The target is a phage tail assembly protein from a Pseudomonadota bacterium.

Target sequence: MSKVSFTLPNGLEIGSEVHKEVELRDITAGDIIEANEKSREVFLTPQGPVLMCPTDKVVRNMLCRIITKLGSLKMPLSPAEFNKLSAADFDFLAEKYIEMREKSNLDALGRDNQPL

Starting minibinder: SRAFVKELKRQYREGKIDAEDVYDKLARYIKENGGPVSAFMKLVLAQIKELFEQNIDAGEAMIKYYFN

Predicted complex (target, then binder):
Amino acid sequence: MSKVSFTLPNGLEIGSEVHKEVELRDITAGDIIEANEKSREVFLTPQGPVLMCPTDKVVRNMLCRIITKLGSLKMPLSPAEFNKLSAADFDFLAEKYIEMREKSNLDALGRDNQPL
Amino acid sequence: SRAFVKELKRQYREGKIDAEDVYDKLARYIKENGGPVSAFMKLVLAQIKELFEQNIDAGEAMIKYYFN
């Protein structure tokens, strides 16, 4: 299992510490299912209620599950803690998450990276 | 690209453009300027496009969620 590690542009300031170092674990099917279930909301339309999962909440709820390190903070992050990240940090995390999903999708389509 | 999105939000909130206008303008901006638009925003737009194709009221609700 490979870990993805990187530094946030701004980081989360708590007290005198700024937490910038992130580690992500691999995504499981359970993560995808649970994040979507947690993200499902009712939206009112002129023709009645519709259940939808807004992408920003799905991405947040996925990241809260798969972030295994953010500096020295106690894991996992709650949505309340996650929501304190700057917009730039969110965009950076979201891009890393999307890269992971795109690589997983290519693997699911049976495309192999030919070594050598 | 943040300035473009901020202006779209302002026009939408003021009632000068509707949800389909927001979608069309944003989709065209991304097609013409691909590099400066975040991967996250492209993902949001793909969701909204699918919603409009299947249920226009759902597409409008999602635009309102992001842009109101």

All structures and outcomes here are computed, and none has been tested by experiment.

Does Y65→S, in the binder's fourth helix, make binding tighter or looser than in the starting design? Far looser, by prediction. Y65 rests against the target's F43, P54 and D56 and hydrogen-bonds to D56. With serine, no reliable complex emerges, perhaps because so short a side chain cannot span that surface.

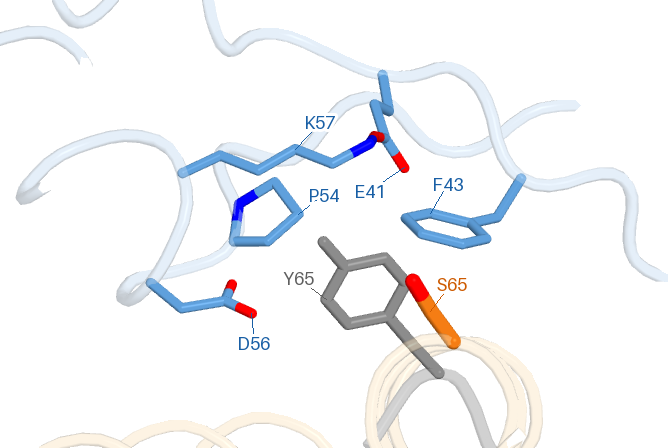
Y65→S is shown near the target's F43, P54 and D56, with the old side chain gray, the new one orange and target residues blue. Each close-up shows one of several predicted models, with close polar atoms joined by dashes; only those that persist from model to model count as bonds in the text.

True or false: Y65→F costs the binder some of its binding. True, and the predicted loss is large. Phenylalanine keeps the ring but lacks the hydroxyl, and the binder's placement is again uncertain. This suggests that the hydrogen bond to the target's D56 matters.

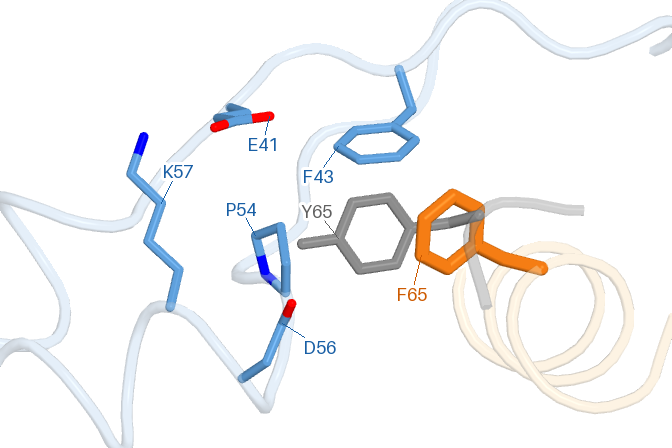
Y65→F is shown with the target's F43, P54 and D56.

What does F40→W, in the third helix, do to the complex? It weakens it in the model. F40 nestles among the target's T55, D56, V59, F90 and A94, whereas tryptophan only grazes D56, F90 and D91. The binder's Y65 also stops packing against D56. The larger ring probably does not fit.

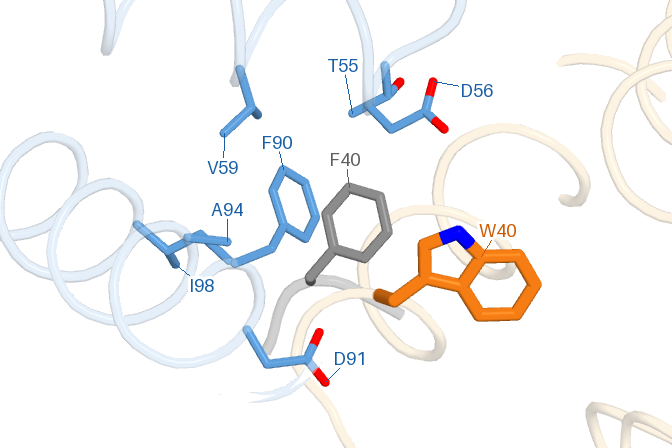
F40→W is shown among the target's T55, D56, V59, F90, D91 and A94.

If the binder carries Y65→N, does binding get stronger? No, it is expected to weaken greatly. Asparagine can donate a hydrogen bond, yet no dependable arrangement replaces tyrosine's contacts with the target's F43, P54 and D56. Polarity without a ring seems insufficient.

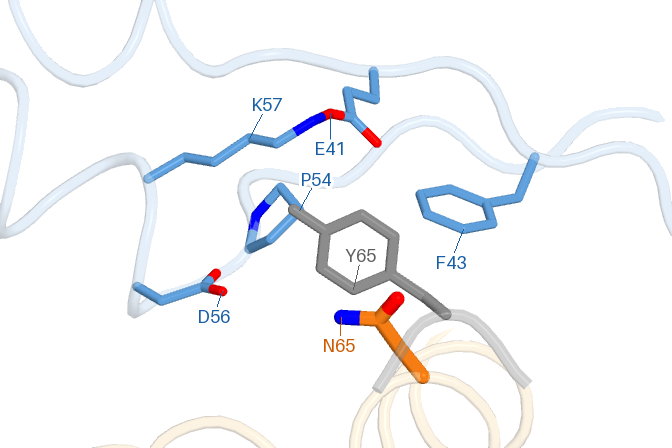
Y65→N is shown beside the target's F43, P54 and D56.

In what direction, if any, does Y66→L move predicted binding? Downward. Y66, in the fourth helix, hydrogen-bonds to the target's backbone at T55 and D56 and leans on D56, which leucine merely brushes. The binder's Q47 and Y65 gain packing on the target's T55 and K57, but its A58 and M62 lose the target's M52 and F43, respectively. A purely nonpolar side chain seems ill suited to this polar spot.

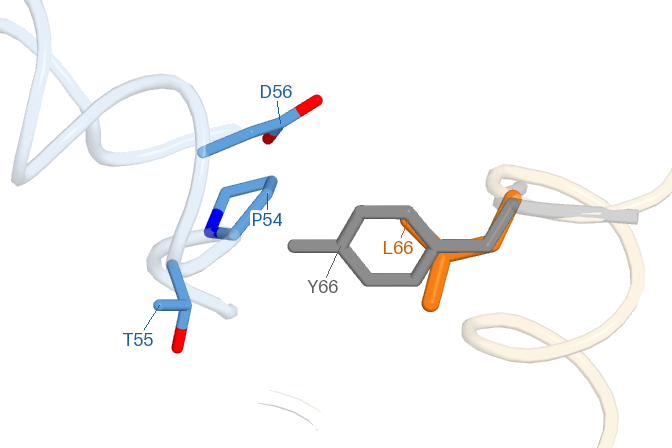
Y66→L is shown with the target's P54, T55 and D56.

Is the Q47→R variant a stronger or a weaker candidate? Weaker, the model suggests. From the third helix, the binder's Q47 hydrogen-bonds to the target's T55 and to its backbone at C53 and T55. Arginine hardly reaches T55, and the binder shifts: its backbone at A39 and F40 bonds to the target's D91, while its L51, A58 and D57 let go of the target's M52 and T45. Glutamine's amide, which both donates and accepts hydrogen bonds, likely holds the binder in register.

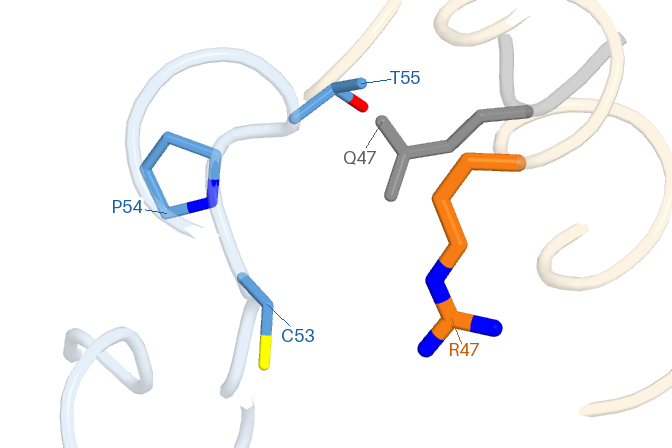
Q47→R is shown against the target's C53, P54 and T55.

Does A39→V bind more tightly or more loosely than the working design, still the starting sequence? More loosely, as computed. Valine, in the third helix, keeps alanine's contact with the target's I98 and adds E95. The contacts do not explain the loss.

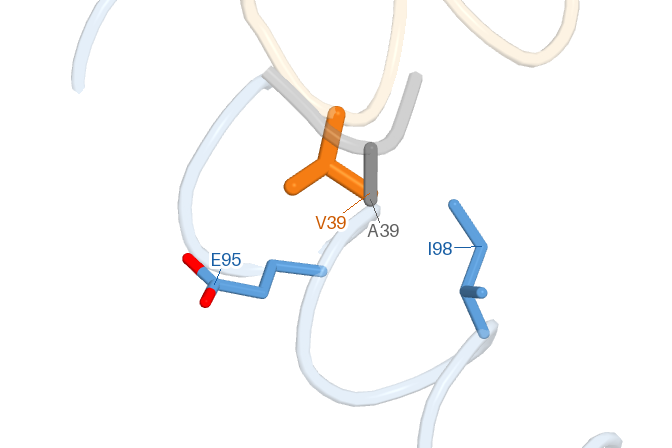
A39→V is shown near the target's E95 and I98.

True or false: L43→I gives up some binding. True, according to the prediction. L43, in the third helix, touches the target's T55 and I98, but isoleucine keeps only I98, and the binder's Q47 loses its bond to the T55 backbone. Branching closer to the main chain apparently spoils the fit.

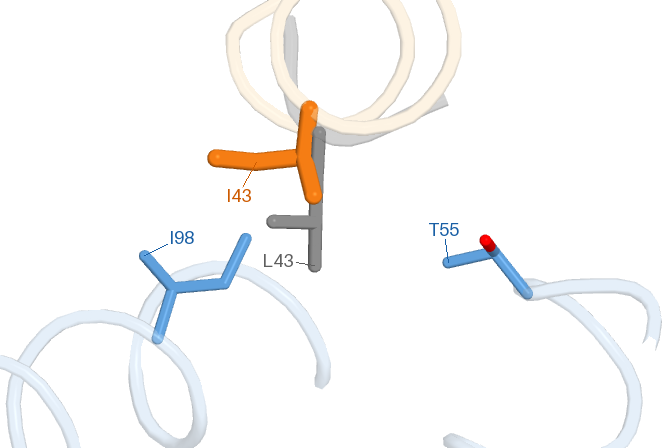
L43→I is shown with the target's T55 and I98.

What does F40→K do to the modelled strength of the complex? It lowers it. Lysine still meets the target's F90 and A94 and forms a salt bridge with D91, but it gives up T55, D56 and V59. The charge pair seems a poor trade for a ring that fills this largely nonpolar site.

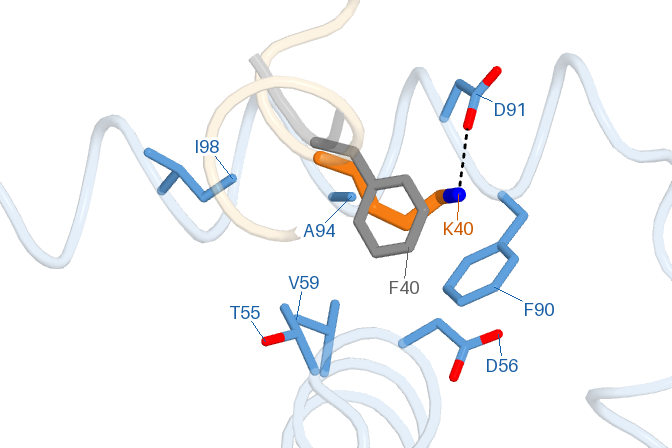
F40→K is shown among the target's T55, D56, V59, F90, D91 and A94.

Would A58→P strengthen binding? No, the prediction is a steep decline. A58 sits early in the fourth helix against the target's M52, and with proline the model finds no trustworthy complex. Proline's rigid ring and missing backbone NH may distort that helix.

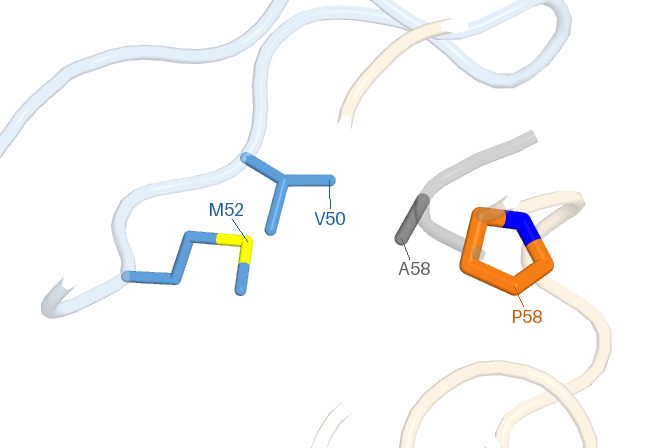
A58→P is shown beside the target's V50 and M52.

Which way, if any, does Y65→H move binding? Upward, by prediction, and this replacement enters the working design. Like tyrosine, histidine lies against the target's F43, P54 and D56 and hydrogen-bonds to D56. It combines a flat ring with a donor, a pairing that serine, phenylalanine and asparagine lack. The matching contacts leave its advantage over tyrosine unexplained.

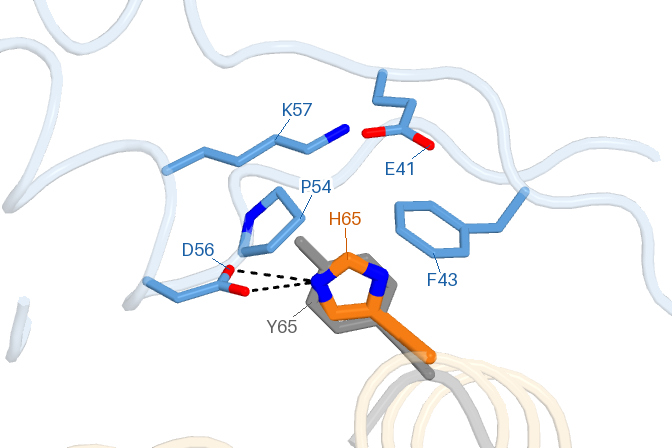
Y65→H is shown with the target's F43, P54 and D56.

With H65 in place, does Y66→L make a stronger or a weaker candidate? A far weaker one, the model suggests. Here Y66 bonds to the side chain of the target's D56 as well as the T55 and D56 backbone, while leucine only rests on D56. The binder's A58 slides from the target's M52 to V50, its H65 reaches K57, and its A39 backbone bonds to E95. These gains apparently cannot offset the loss of a polar ring.

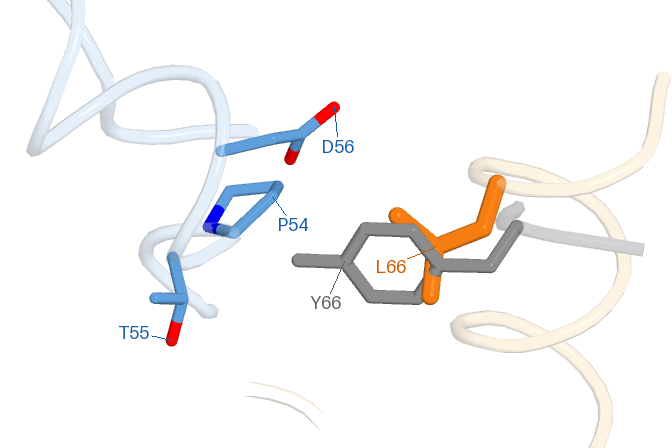
Y66→L is shown near the target's P54, T55 and D56.

Does D57→T, at the start of the fourth helix, tighten or loosen binding? It is predicted to loosen it. Threonine keeps aspartate's contact with the target's T45 and adds the target's Q47, so the contacts offer no clear reason for the decline.

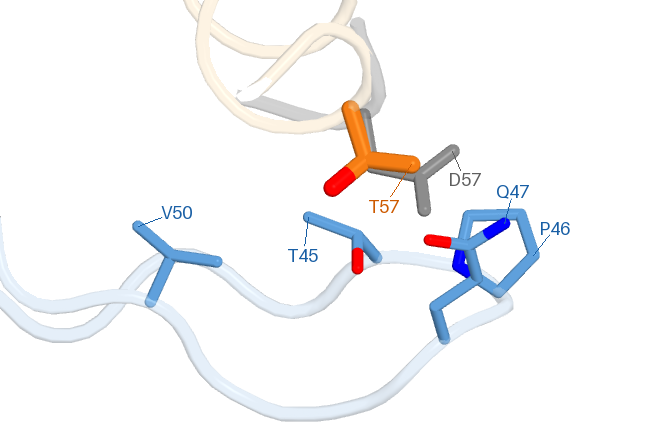
D57→T is shown beside the target's T45, P46 and Q47.

True or false: H65→E costs binding. True, and heavily so in the model. Histidine's packing on the target's F43, P54 and D56 and its bond to D56 give way to an unreliable complex. Glutamate has no ring, and its negative charge probably repels D56.

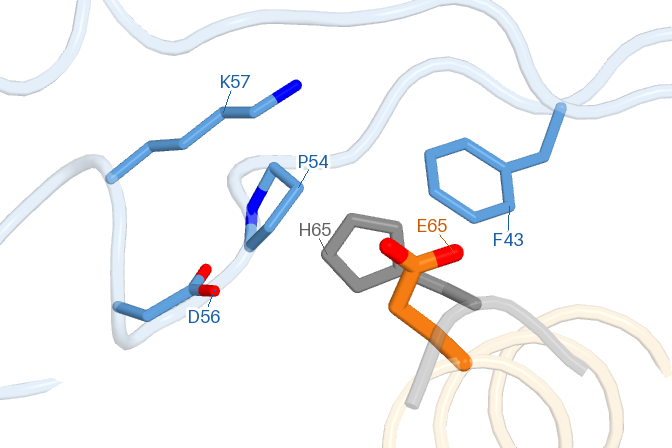
H65→E is shown with the target's F43, P54, D56 and K57.

What does A61→I, in the fourth helix, do to the complex? It reduces its computed strength. Alanine touches only the target's F43. Isoleucine adds T45 and M52, but the binder's H65 loses F43, so the extra bulk may crowd out a more useful contact.

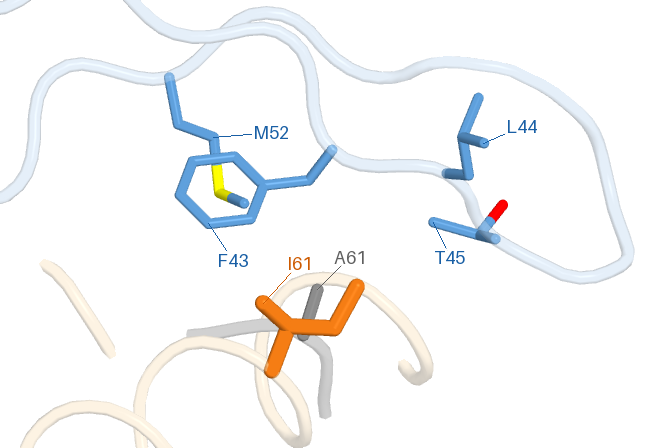
A61→I is shown among the target's F43, T45 and M52.

If the binder carries L51→A, does binding get stronger? No, predicted binding stays about the same, and the working design keeps leucine. L51, in the third helix, lies against the target's M52, which alanine just skims. The binder's V44, A58 and H65 lose the target's T55, M52 and F43, respectively, while its Q47 gains P54 and its A39 backbone bonds to E95. Either leucine contributes little or these changes balance out.

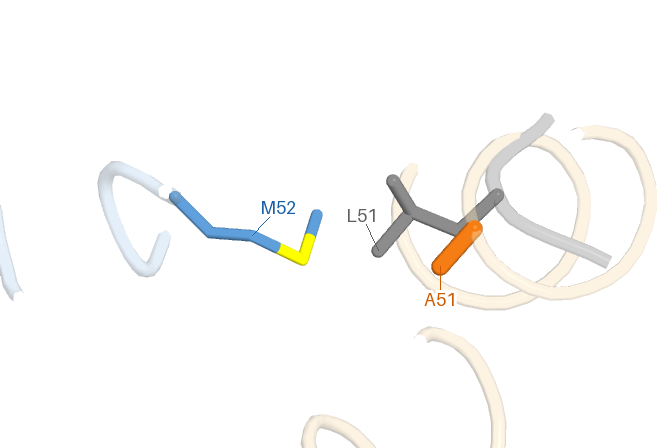
L51→A is shown next to the target's M52.

In what direction, if any, does Y66→H move predicted binding? Sharply upward, and the working design takes it on. Histidine sits against the target's T55 and D56 without tyrosine's hydrogen bonds, while the binder's A39 and D57 gain the target's E95 and P46, respectively. Those bonds are therefore not essential in the model. Since leucine fares poorly here, a compact polar ring may be the best fit, though the contacts hardly explain so large a gain.

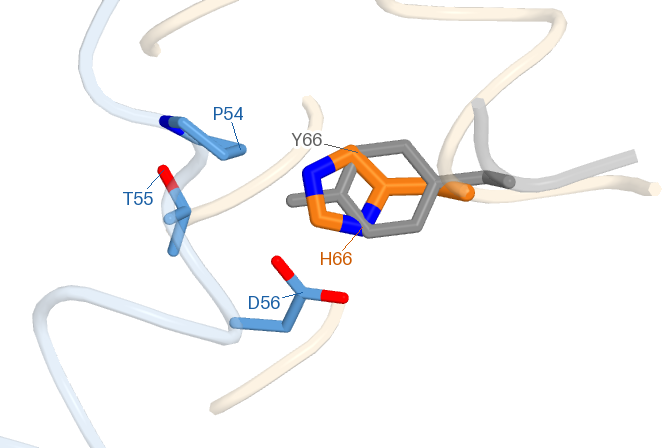
Y66→H is shown with the target's P54, T55 and D56.

Is the E20→R variant a stronger or a weaker candidate? Weaker, by prediction. At this position in the second helix, neither side chain makes lasting contact with the target, yet the binder's H66 loses the target's T55. The charge reversal may act indirectly, but the contacts do not show how.

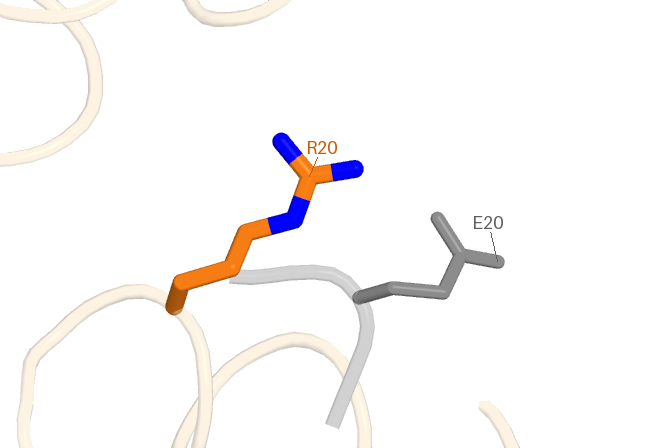
E20→R is shown with the old binder laid onto the new pose and no target residue near enough to draw.

The best design carries Y65→H + Y66→H. It is predicted to bind far better than the start, with a confidently modelled interface.

Final sequence: SRAFVKELKRQYREGKIDAEDVYDKLARYIKENGGPVSAFMKLVLAQIKELFEQNIDAGEAMIKHHFN

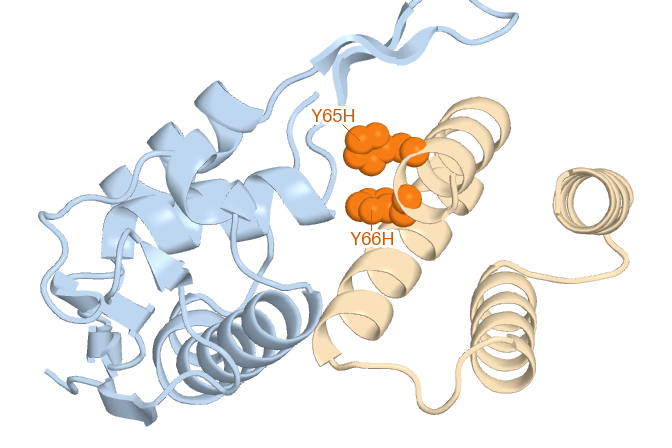
The whole final complex is shown with the target pale blue, the binder pale orange and the changed side chains as orange spheres.

What, then, does this target want? The predictions favor a binder whose third and fourth helices gather around the target's M52 to D56 stretch. At binder position 65 they favor a ring that can hydrogen-bond to D56 while covering F43 and P54, and at 66 a polar ring against T55 and D56. Histidine does best at both.

In the third helix, they favor phenylalanine at 40 for the site lined by the target's V59, F90 and A94, leucine at 43 against T55 and I98, and glutamine at 47 to bond with the C53 and T55 backbone. Alanine is preferred at binder positions 39, 58 and 61, aspartate at 57 and glutamate at 20, while 51 tolerates trimming.

The predictions argue against ringless or purely nonpolar side chains at 65, leucine at 66, proline at 58, tryptophan or lysine at 40, arginine at 47 or 20, and added bulk at 39 or 61. Touching more target residues does not by itself improve predicted binding.